# Reshaping a nanobody against an immunity protein 63 domain

The surface this nanobody covers is built mostly from helices, with connecting loops and a little strand at its edge. Oily side chains lie among acidic and basic ones, so a binder has both shape and charge to match. The surface belongs to a bacterial immunity protein 63 domain-containing protein, and the sequence here may represent just one domain of it.

Target: MIIKLKNKIESEVAKIGNLKLDEFGIYFSEQPSYYPEGISVIEDGNGRYNLVFTERGEITSEIPKLDDNEVTYQILKIIIKNISSHNIDEKDVDLIDNLIKNNEFEKVSQLVEKVQENRYRYEKELFEKISPLYTSWYEREHS

Starting nanobody: QVQLQESGGGLVQAGGSLRLSCAASGNTDNGFLWGWYRQAPGKEREFVAAIWVGIYTIYADSVKGRFTISRDNAKNTVYLQMNSLKPEDTAVYYCASNPVYYWGQGTQVTVSS

Folding the sequences together gives this model.
Amino acid sequence: MIIKLKNKIESEVAKIGNLKLDEFGIYFSEQPSYYPEGISVIEDGNGRYNLVFTERGEITSEIPKLDDNEVTYQILKIIIKNISSHNIDEKDVDLIDNLIKNNEFEKVSQLVEKVQENRYRYEKELFEKISPLYTSWYEREHS
Amino acid sequence: QVQLQESGGGLVQAGGSLRLSCAASGNTDNGFLWGWYRQAPGKEREFVAAIWVGIYTIYADSVKGRFTISRDNAKNTVYLQMNSLKPEDTAVYYCASNPVYYWGQGTQVTVSS
């Protein structure tokens, strides 16, 4: 059951790149246990899943009772947001860093807004390569 | 709307360490830009450290190698680890998120010689 979910998620992720889930700290457990650091996908015994977030052996957050599509969406969103965070133009990084050091708050705000709009557009493009369903869910969260 | 809550300030002897925390409510999720600023009596507020998109960090020259900024995405919290503290680090430390739109109340750090 959880192996089938893992295979589904890997198949969806493959549509946007050659990516390994454990490199994002995402783990699947056939038993009601969780990893001490990262995100554990755990069956709840009722045909649903829990996402358990841990840090240094402590649970910091949990999203319970997700069906296949809901857990898949949450995992894809984590991956896509991570990818987009590392895909910022180096020239924008250098410019923002310099503006921050010089307390150019208005200019920082304007450029940050531009970078965030570009990130959202890129993230949406990645979702579109995977599924109209997940794209529509992502759009609703941002409306 | 974001509210920022700072904690961890206090009195410490020179050479000591403190860890400041800034927790955000109302969750902008990726708190696109979070930073720490400080203001000593009779001085203008100055930049200390910032982290943006969770991965890019930048520091004022005066704190490089001594201070470390980090972020816990799951807790929507930014930390400032301050090591090798000096009396000149004495100030009110402010957390700010997404430039000038959101500021914390400030937390006092006092470093005694």

Residues are numbered sequentially along each chain, without an antibody numbering scheme. All structures and outcomes here are computed rather than measured, so real binding may differ.

At the start, the nanobody's CDR2 loop lies against the target's His86, Ile88, Val93, Ile96 and Asp97, while CDR3 and nearby framework residues gather around the target's Phe105. Each design alters the running best, initially this starting sequence, and is compared with it.

## Design 1: p.Trp52Ala

We examine target binding for the p.Trp52Ala variant, and the predicted result is a loss relative to the running best. In CDR2, Trp52 rests on the target's Ile88, Val93 and Ile96. With alanine there, the model cannot place the nanobody reliably. A methyl group probably leaves bare the hydrophobic patch that the broad indole ring covers. Tryptophan stays.

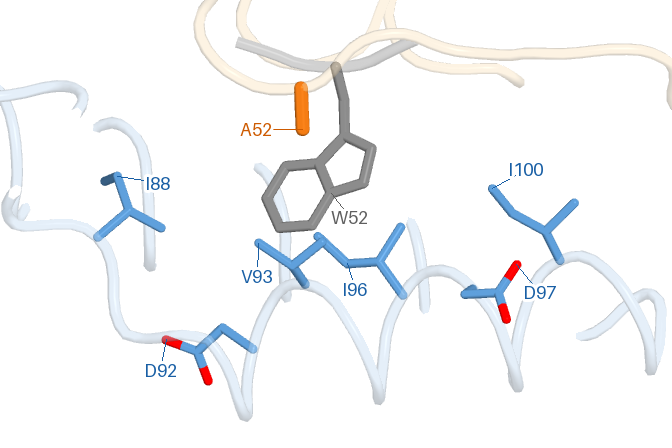
The p.Trp52Ala site, with the old side chain in gray, the new one in orange and target residues including Ile88, Val93 and Ile96 in blue. Here and below, any dashes link polar atoms that lie close in one sampled model; only those that persist from model to model count as bonds in the text.

## Design 2: p.Phe32Val/p.Gly54Ser

This binder carries p.Phe32Val/p.Gly54Ser and is predicted to outperform the running best. Position 32, in CDR1, only grazes the target's Gln116 as either phenylalanine or valine. Position 54, in CDR2, makes no consistent target contact before or after. These contacts do not explain the gain, and neither change can be credited alone. Both are carried forward.

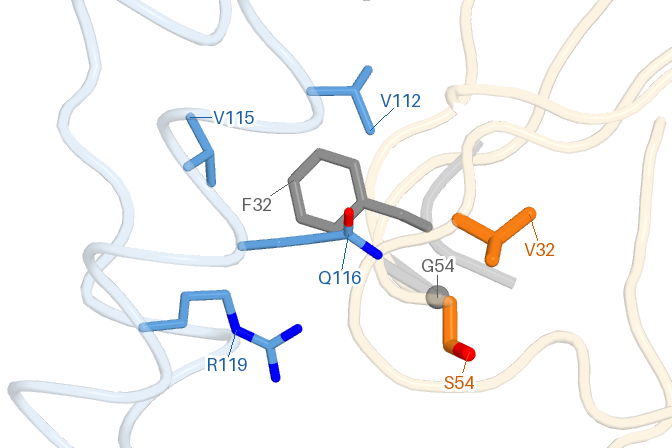
The p.Phe32Val/p.Gly54Ser changes, shown with target residues Val112, Val115, Gln116 and Arg119.

## Design 3: p.Val32Gln/p.Trp52Tyr/p.Tyr56Ser

The combination p.Val32Gln/p.Trp52Tyr/p.Tyr56Ser is expected to strongly disfavor complex formation. In the running best, Trp52 covers the target's Asp92, Val93, Ile96 and Val115, and its CDR2 neighbor Tyr56 leans on the target's Ile88 and Val93. The variant has no dependable binding geometry. Shrinking both aromatics plausibly strips away too much packing, although Gln32 may contribute too. The changes are dropped.

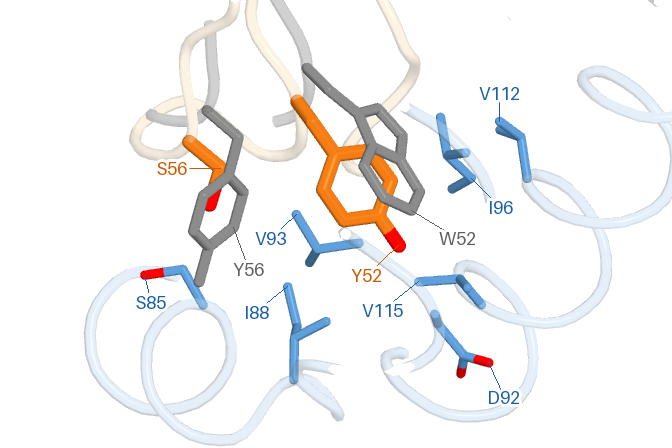
The p.Trp52Tyr and p.Tyr56Ser sites beside the target's Ile88, Asp92, Val93, Ile96 and Val115.

## Design 4: p.Pro99His

For p.Pro99His, the predicted result is a large loss in binding relative to the running best. Pro99, in CDR3, sits against the target's Val112 and Glu113, and histidine leaves the model unsure how the proteins meet. The larger, more polar ring may fit poorly against this helix, and losing proline may also alter the loop's shape. Proline is retained.

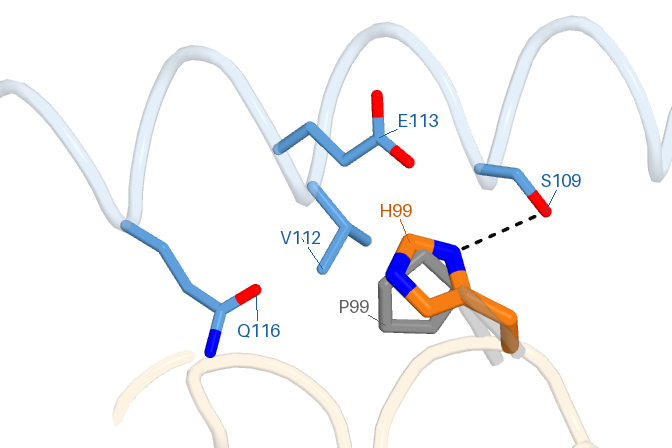
The p.Pro99His site with the target's Ser109, Val112, Glu113 and Gln116.

## Design 5: p.Trp52Asn

With p.Trp52Asn, the binder is predicted to fall far short of the running best. No convincing complex emerges to replace the one in which Trp52 lies across the target's Val93, Ile96 and Val115. A short, polar amide seems a poor substitute for an indole on these aliphatic side chains, and the change is discarded.

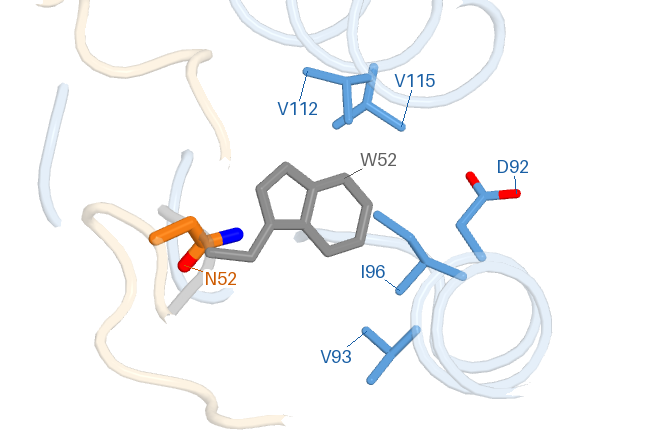
The p.Trp52Asn variant laid onto the earlier design's pose, near the target's Asp92, Val93, Ile96 and Val115.

## Design 6: p.Leu33Thr/p.Tyr56Ala/p.Pro99Lys

Together, p.Leu33Thr/p.Tyr56Ala/p.Pro99Lys are expected to work strongly against complex formation. Leu33, in CDR1, nestles against the target's Ile96, Ile100 and Val112. Tyr56 reaches the target's Ile88 and Val93, and Pro99 its Val112 and Glu113. The variant's placement is uncertain. Each change trades a packing side chain for something smaller or charged, so any could be responsible, and none is kept.

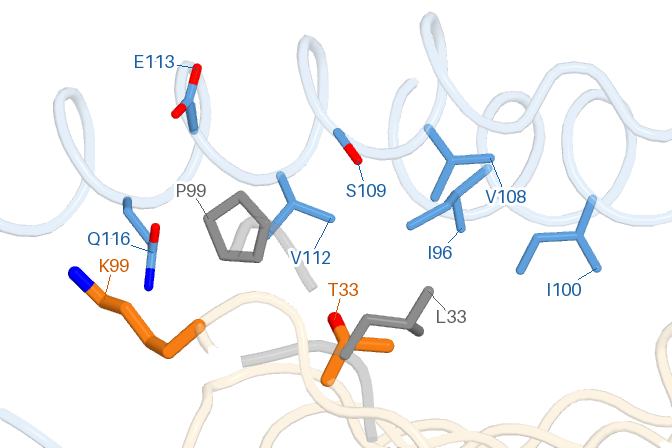
The p.Pro99Lys and p.Leu33Thr changes laid onto the earlier design's pose, with the target's Ile96, Ile100, Val112 and Glu113.

## Design 7: p.Asp29Thr/p.Asn30Gly/p.Leu33Gly/p.Val53Gly

Modelled binding of the p.Asp29Thr/p.Asn30Gly/p.Leu33Gly/p.Val53Gly variant shows a steep drop from the running best. Asp29 and Asn30, in CDR1, merely brush the target around Gln116. Leu33 has more to lose, as does CDR2's Val53, which rests on the target's Ile88. The model finds no trustworthy arrangement afterward. The glycines remove hydrophobic side chains and may loosen both loops. The set is rejected.

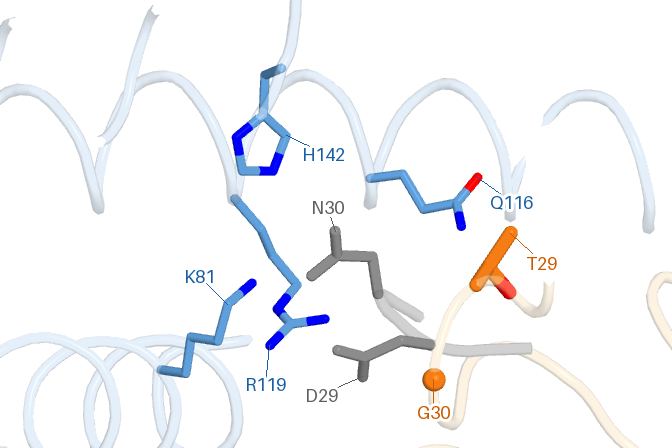
The p.Asp29Thr and p.Asn30Gly changes laid onto the earlier design's pose, with the target's Lys81, Gln116, Arg119 and His142.

## Design 8: p.Tyr56Arg

Carrying p.Tyr56Arg, the nanobody is predicted to bind better than the running best. Tyrosine packs against the target's Ile88 and Val93. Arginine keeps the Val93 contact and forms salt bridges with the target's Asp94 and Asp97. It probably suits this spot because its hydrocarbon stem can lie on the valine while its positive tip reaches the acids.

The surroundings adjust as well. Trp52 gives up the target's Asp92 and Val115 but hydrogen-bonds to Asp97, and Val53 leaves the target's Ile88. Framework Phe47 gains packing on the target's Lys101 and a backbone hydrogen bond to its Asn103. Arg56 joins the running best.

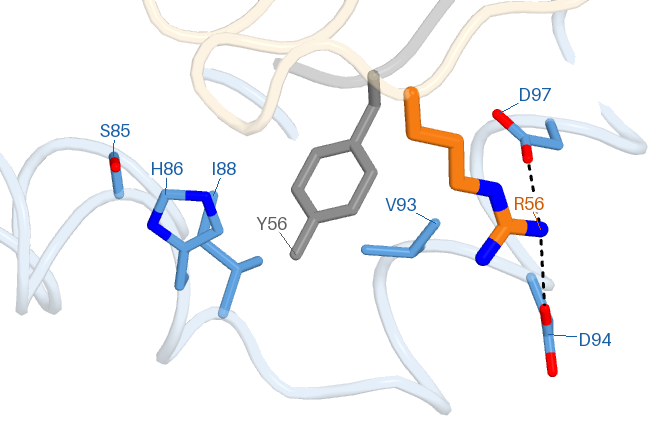
The p.Tyr56Arg site with the target's Ile88, Val93, Asp94 and Asp97.

## Design 9: p.Asp29Asn/p.Leu33Tyr

The pair p.Asp29Asn/p.Leu33Tyr is expected to disfavor complex formation. Neutralizing Asp29 removes a like-charge encounter with the target's Glu123, but replaces a salt bridge to its Lys81 with a backbone hydrogen bond. Tyr33 keeps leucine's contact with the target's Val112 and adds Ile100.

In the framework, however, Phe47 loses the target's Lys101 and Asn103, and Asp61 loses its salt bridge to Lys101. The bulkier tyrosine may nudge the nanobody out of position, though its effect cannot be separated from that of Asn29. Neither change stays.

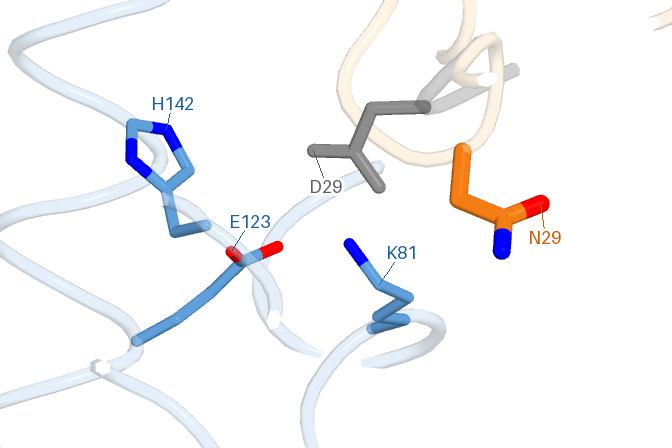
The p.Asp29Asn site with the target's Lys81, Glu123 and His142.

## Design 10: p.Asp29Lys/p.Trp52Lys/p.Ser54Thr/p.Tyr101Asn

For p.Asp29Lys/p.Trp52Lys/p.Ser54Thr/p.Tyr101Asn, the computed result is a large loss in binding relative to the running best. The changes reverse the charge facing the target's Lys81, remove the indole from its Ile88, Val93 and Ile96, and take a CDR3 ring off its Ser109. Ser54 only skims the target's Ser85 and His86. The resulting complex is too uncertain to interpret. Earlier single changes make the loss of Trp52 a likely contributor, and the running best stands.

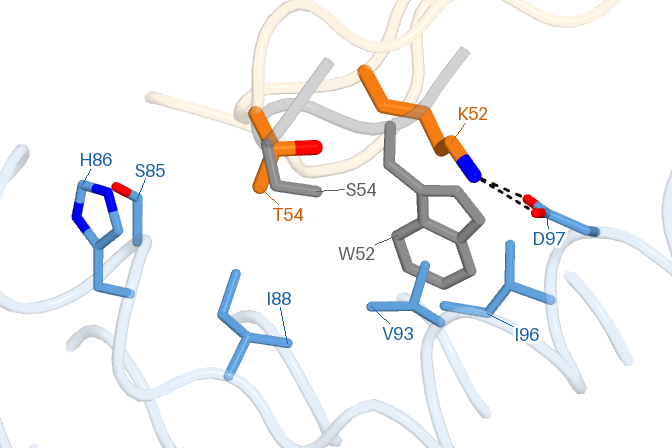
The p.Trp52Lys and p.Ser54Thr sites with the target's Ser85, His86, Ile88, Val93, Ile96 and Asp97.

## Design 11: p.Asp29Arg/p.Val32Asp/p.Ser54Gln/p.Val100Leu

The binder with p.Asp29Arg/p.Val32Asp/p.Ser54Gln/p.Val100Leu is predicted to underperform the running best by a wide margin. Arg29 abandons the target's Lys81 for packing and a hydrogen bond at His142. Where Val32 lies on the target's Val115 and Gln116, aspartate hydrogen-bonds to Gln116 and pairs with Arg119. Gln54 remains peripheral.

In CDR3, Val100 sits on the target's Glu106 and Ser109, whereas leucine makes only glancing contact. Trp52 also loses its hydrogen bond to the target's Asp97. The new polar contacts apparently fail to repay what is lost, and the design is set aside.

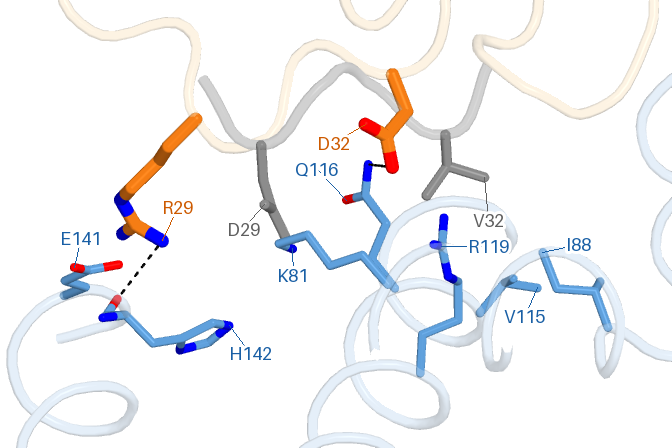
The p.Asp29Arg and p.Val32Asp sites with the target's Lys81, Val115, Gln116, Arg119 and His142.

## Design 12: p.Val32Thr/p.Asn98Ser/p.Pro99Tyr/p.Val100Lys

The set p.Val32Thr/p.Asn98Ser/p.Pro99Tyr/p.Val100Lys is expected to sharply disfavor the complex. In the running best, CDR3's Asn98 hydrogen-bonds to the target's Ser109, Pro99 fits against its Phe105, Val108 and Ser109, and Val100 lies alongside. The variant cannot be positioned with confidence. Tyr99 may crowd the helix, echoing histidine, but the rest of this stretch is altered too, and Thr32 adds polarity beside the target's Val115. None of the changes is adopted.

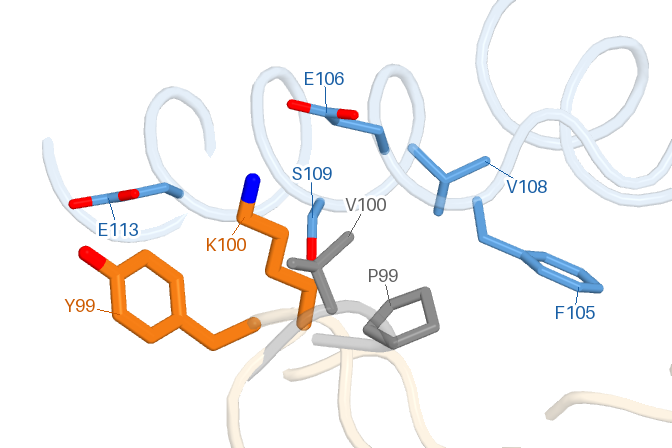
The p.Pro99Tyr and p.Val100Lys changes laid onto the earlier design's pose, with the target's Phe105, Glu106, Val108 and Ser109.

## Design 13: p.Asp29Trp/p.Val53Tyr/p.Arg56Tyr/p.Val100Lys

With p.Asp29Trp/p.Val53Tyr/p.Arg56Tyr/p.Val100Lys, the predicted result is binding far below the running best. Some contacts look attractive: Tyr53 spreads over the target's Ser85, Asn87, Ile88 and Val115, and Lys100 forms a salt bridge with its Glu106. But Trp29 scarcely reaches the target's Lys81, and Tyr56 forfeits the salt bridges to its Asp94 and Asp97.

The nanobody shifts, taking Trp52 off the target's Val93 and Phe47 off its Lys101 and Asn103. Undoing the arginine probably explains part of the loss. The design is dropped.

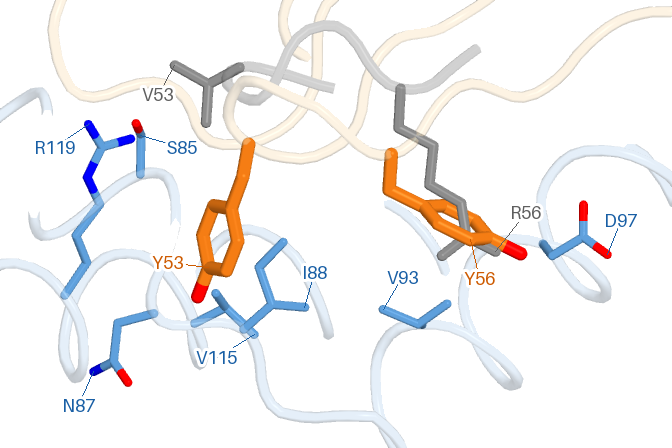
The p.Val53Tyr and p.Arg56Tyr sites with the target's Ser85, Asn87, Ile88, Val93, Asp97 and Val115.

## Design 14: p.Ile58Leu/p.Pro99Val

Carrying p.Ile58Leu/p.Pro99Val, the binder is predicted to roughly match the running best. In CDR2, Leu58 keeps isoleucine's contacts with the target's Asp97 and Lys101 and adds Ile100. Val99 holds the target's Phe105 and Val108 but lets go of Ser109, suggesting that a compact, nonpolar residue can stand in for proline.

In the framework, Lys75 gains a salt bridge to the target's Glu55, while Phe47 and Asp61 lose its Lys101. The trades seem to cancel, and the running best is unchanged.

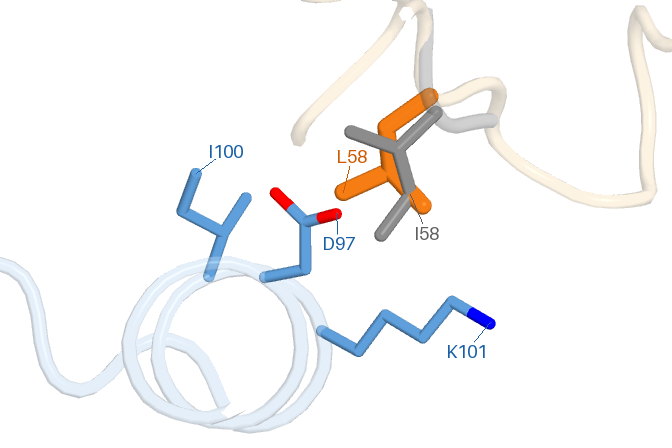
The p.Ile58Leu site with the target's Asp97, Ile100 and Lys101.

## Design 15: p.Trp34Tyr/p.Ile55Gly/p.Ile58Leu/p.Pro99Val

The combination p.Trp34Tyr/p.Ile55Gly/p.Ile58Leu/p.Pro99Val is expected to favor complex formation. Leu58 again adds the target's Ile100, while Val99 now has no persistent contact, and Asp29 loses its salt bridge to the target's Lys81. Neither position 34 in CDR1 nor position 55 in CDR2 steadily touches the target, before or after.

Since the previous pair alone gives predicted parity, the gain seems to need Tyr34, Gly55 or both. The contacts do not explain it, though an effect on loop shape is possible. All four changes are carried forward.

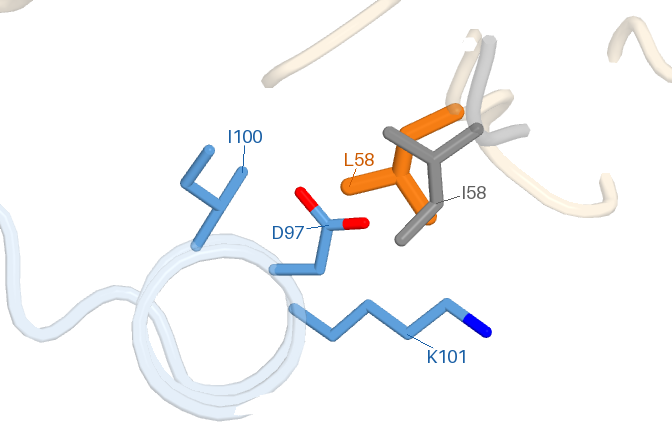
The p.Ile58Leu site in this design, beside the target's Asp97, Ile100 and Lys101.

## Design 16: p.Asp29Leu/p.Gly31Thr/p.Tyr101Gln

For p.Asp29Leu/p.Gly31Thr/p.Tyr101Gln, the predicted result is a gain in binding over the running best. Asp29 has no stable partner at this stage, whereas leucine tucks against the target's Lys81, Tyr138, Glu141 and His142, with a backbone hydrogen bond to Lys81. Even charged residues offer hydrocarbon stems, which may explain why leucine fits here.

Thr31, in CDR1, preserves glycine's backbone hydrogen bond to the target's Arg119. Tyr101 only grazes the target, while glutamine hydrogen-bonds to its Gln116. Val99 gains the target's Ile100, although Leu33 leaves its Val112. The changes share the credit and are all kept.

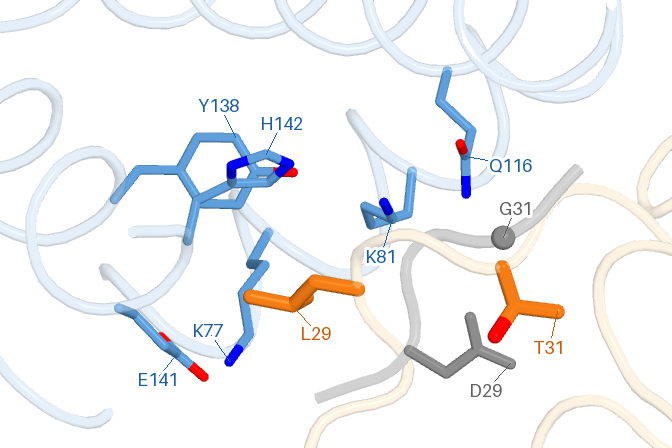
The p.Asp29Leu and p.Gly31Thr sites with the target's Lys81, Gln116, Tyr138, Glu141 and His142.

## The best design

Design 16 is the best overall. It is predicted to bind far better than the starting nanobody, and its interface is modelled with confidence.

Final nanobody: QVQLQESGGGLVQAGGSLRLSCAASGNTLNTVLYGWYRQAPGKEREFVAAIWVSGRTLYADSVKGRFTISRDNAKNTVYLQMNSLKPEDTAVYYCASNVVQYWGQGTQVTVSS

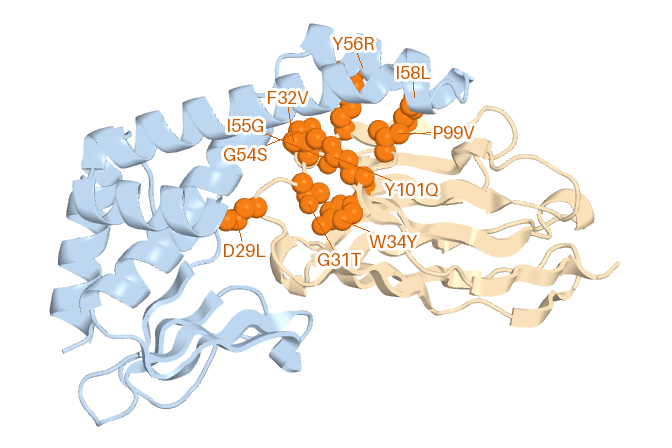
The whole final complex, with the target in pale blue, the binder in pale orange and side chains that differ from the start as orange spheres.

## What this target wants from a binder

The predictions favor hydrophobic cover with well-placed charges at its rim. The clearest preferences are in CDR2: tryptophan at binder position 52, over the target's Val93 and Ile96, and arginine at 56, reaching the target's Asp94 and Asp97. They also favor a compact, nonpolar residue at binder position 99, proline or valine, near the target's Phe105 and Val108. The binder's Tyr37, Phe47, Leu58 and Val100 complete the packing around the target's Ile100 and Phe105.

With less certainty, because they arrive in groups, the predictions favor the binder's Leu29 against the target's Lys81 and Tyr138, Val32 against its Val115, and Gln101 as a partner for its Gln116.

They disfavor replacing the binder's Trp52 or putting a bulky or charged residue at 99, and every design that alters its Leu33 also fares worse. A new salt bridge is not enough to improve predicted binding when the surrounding contacts give way.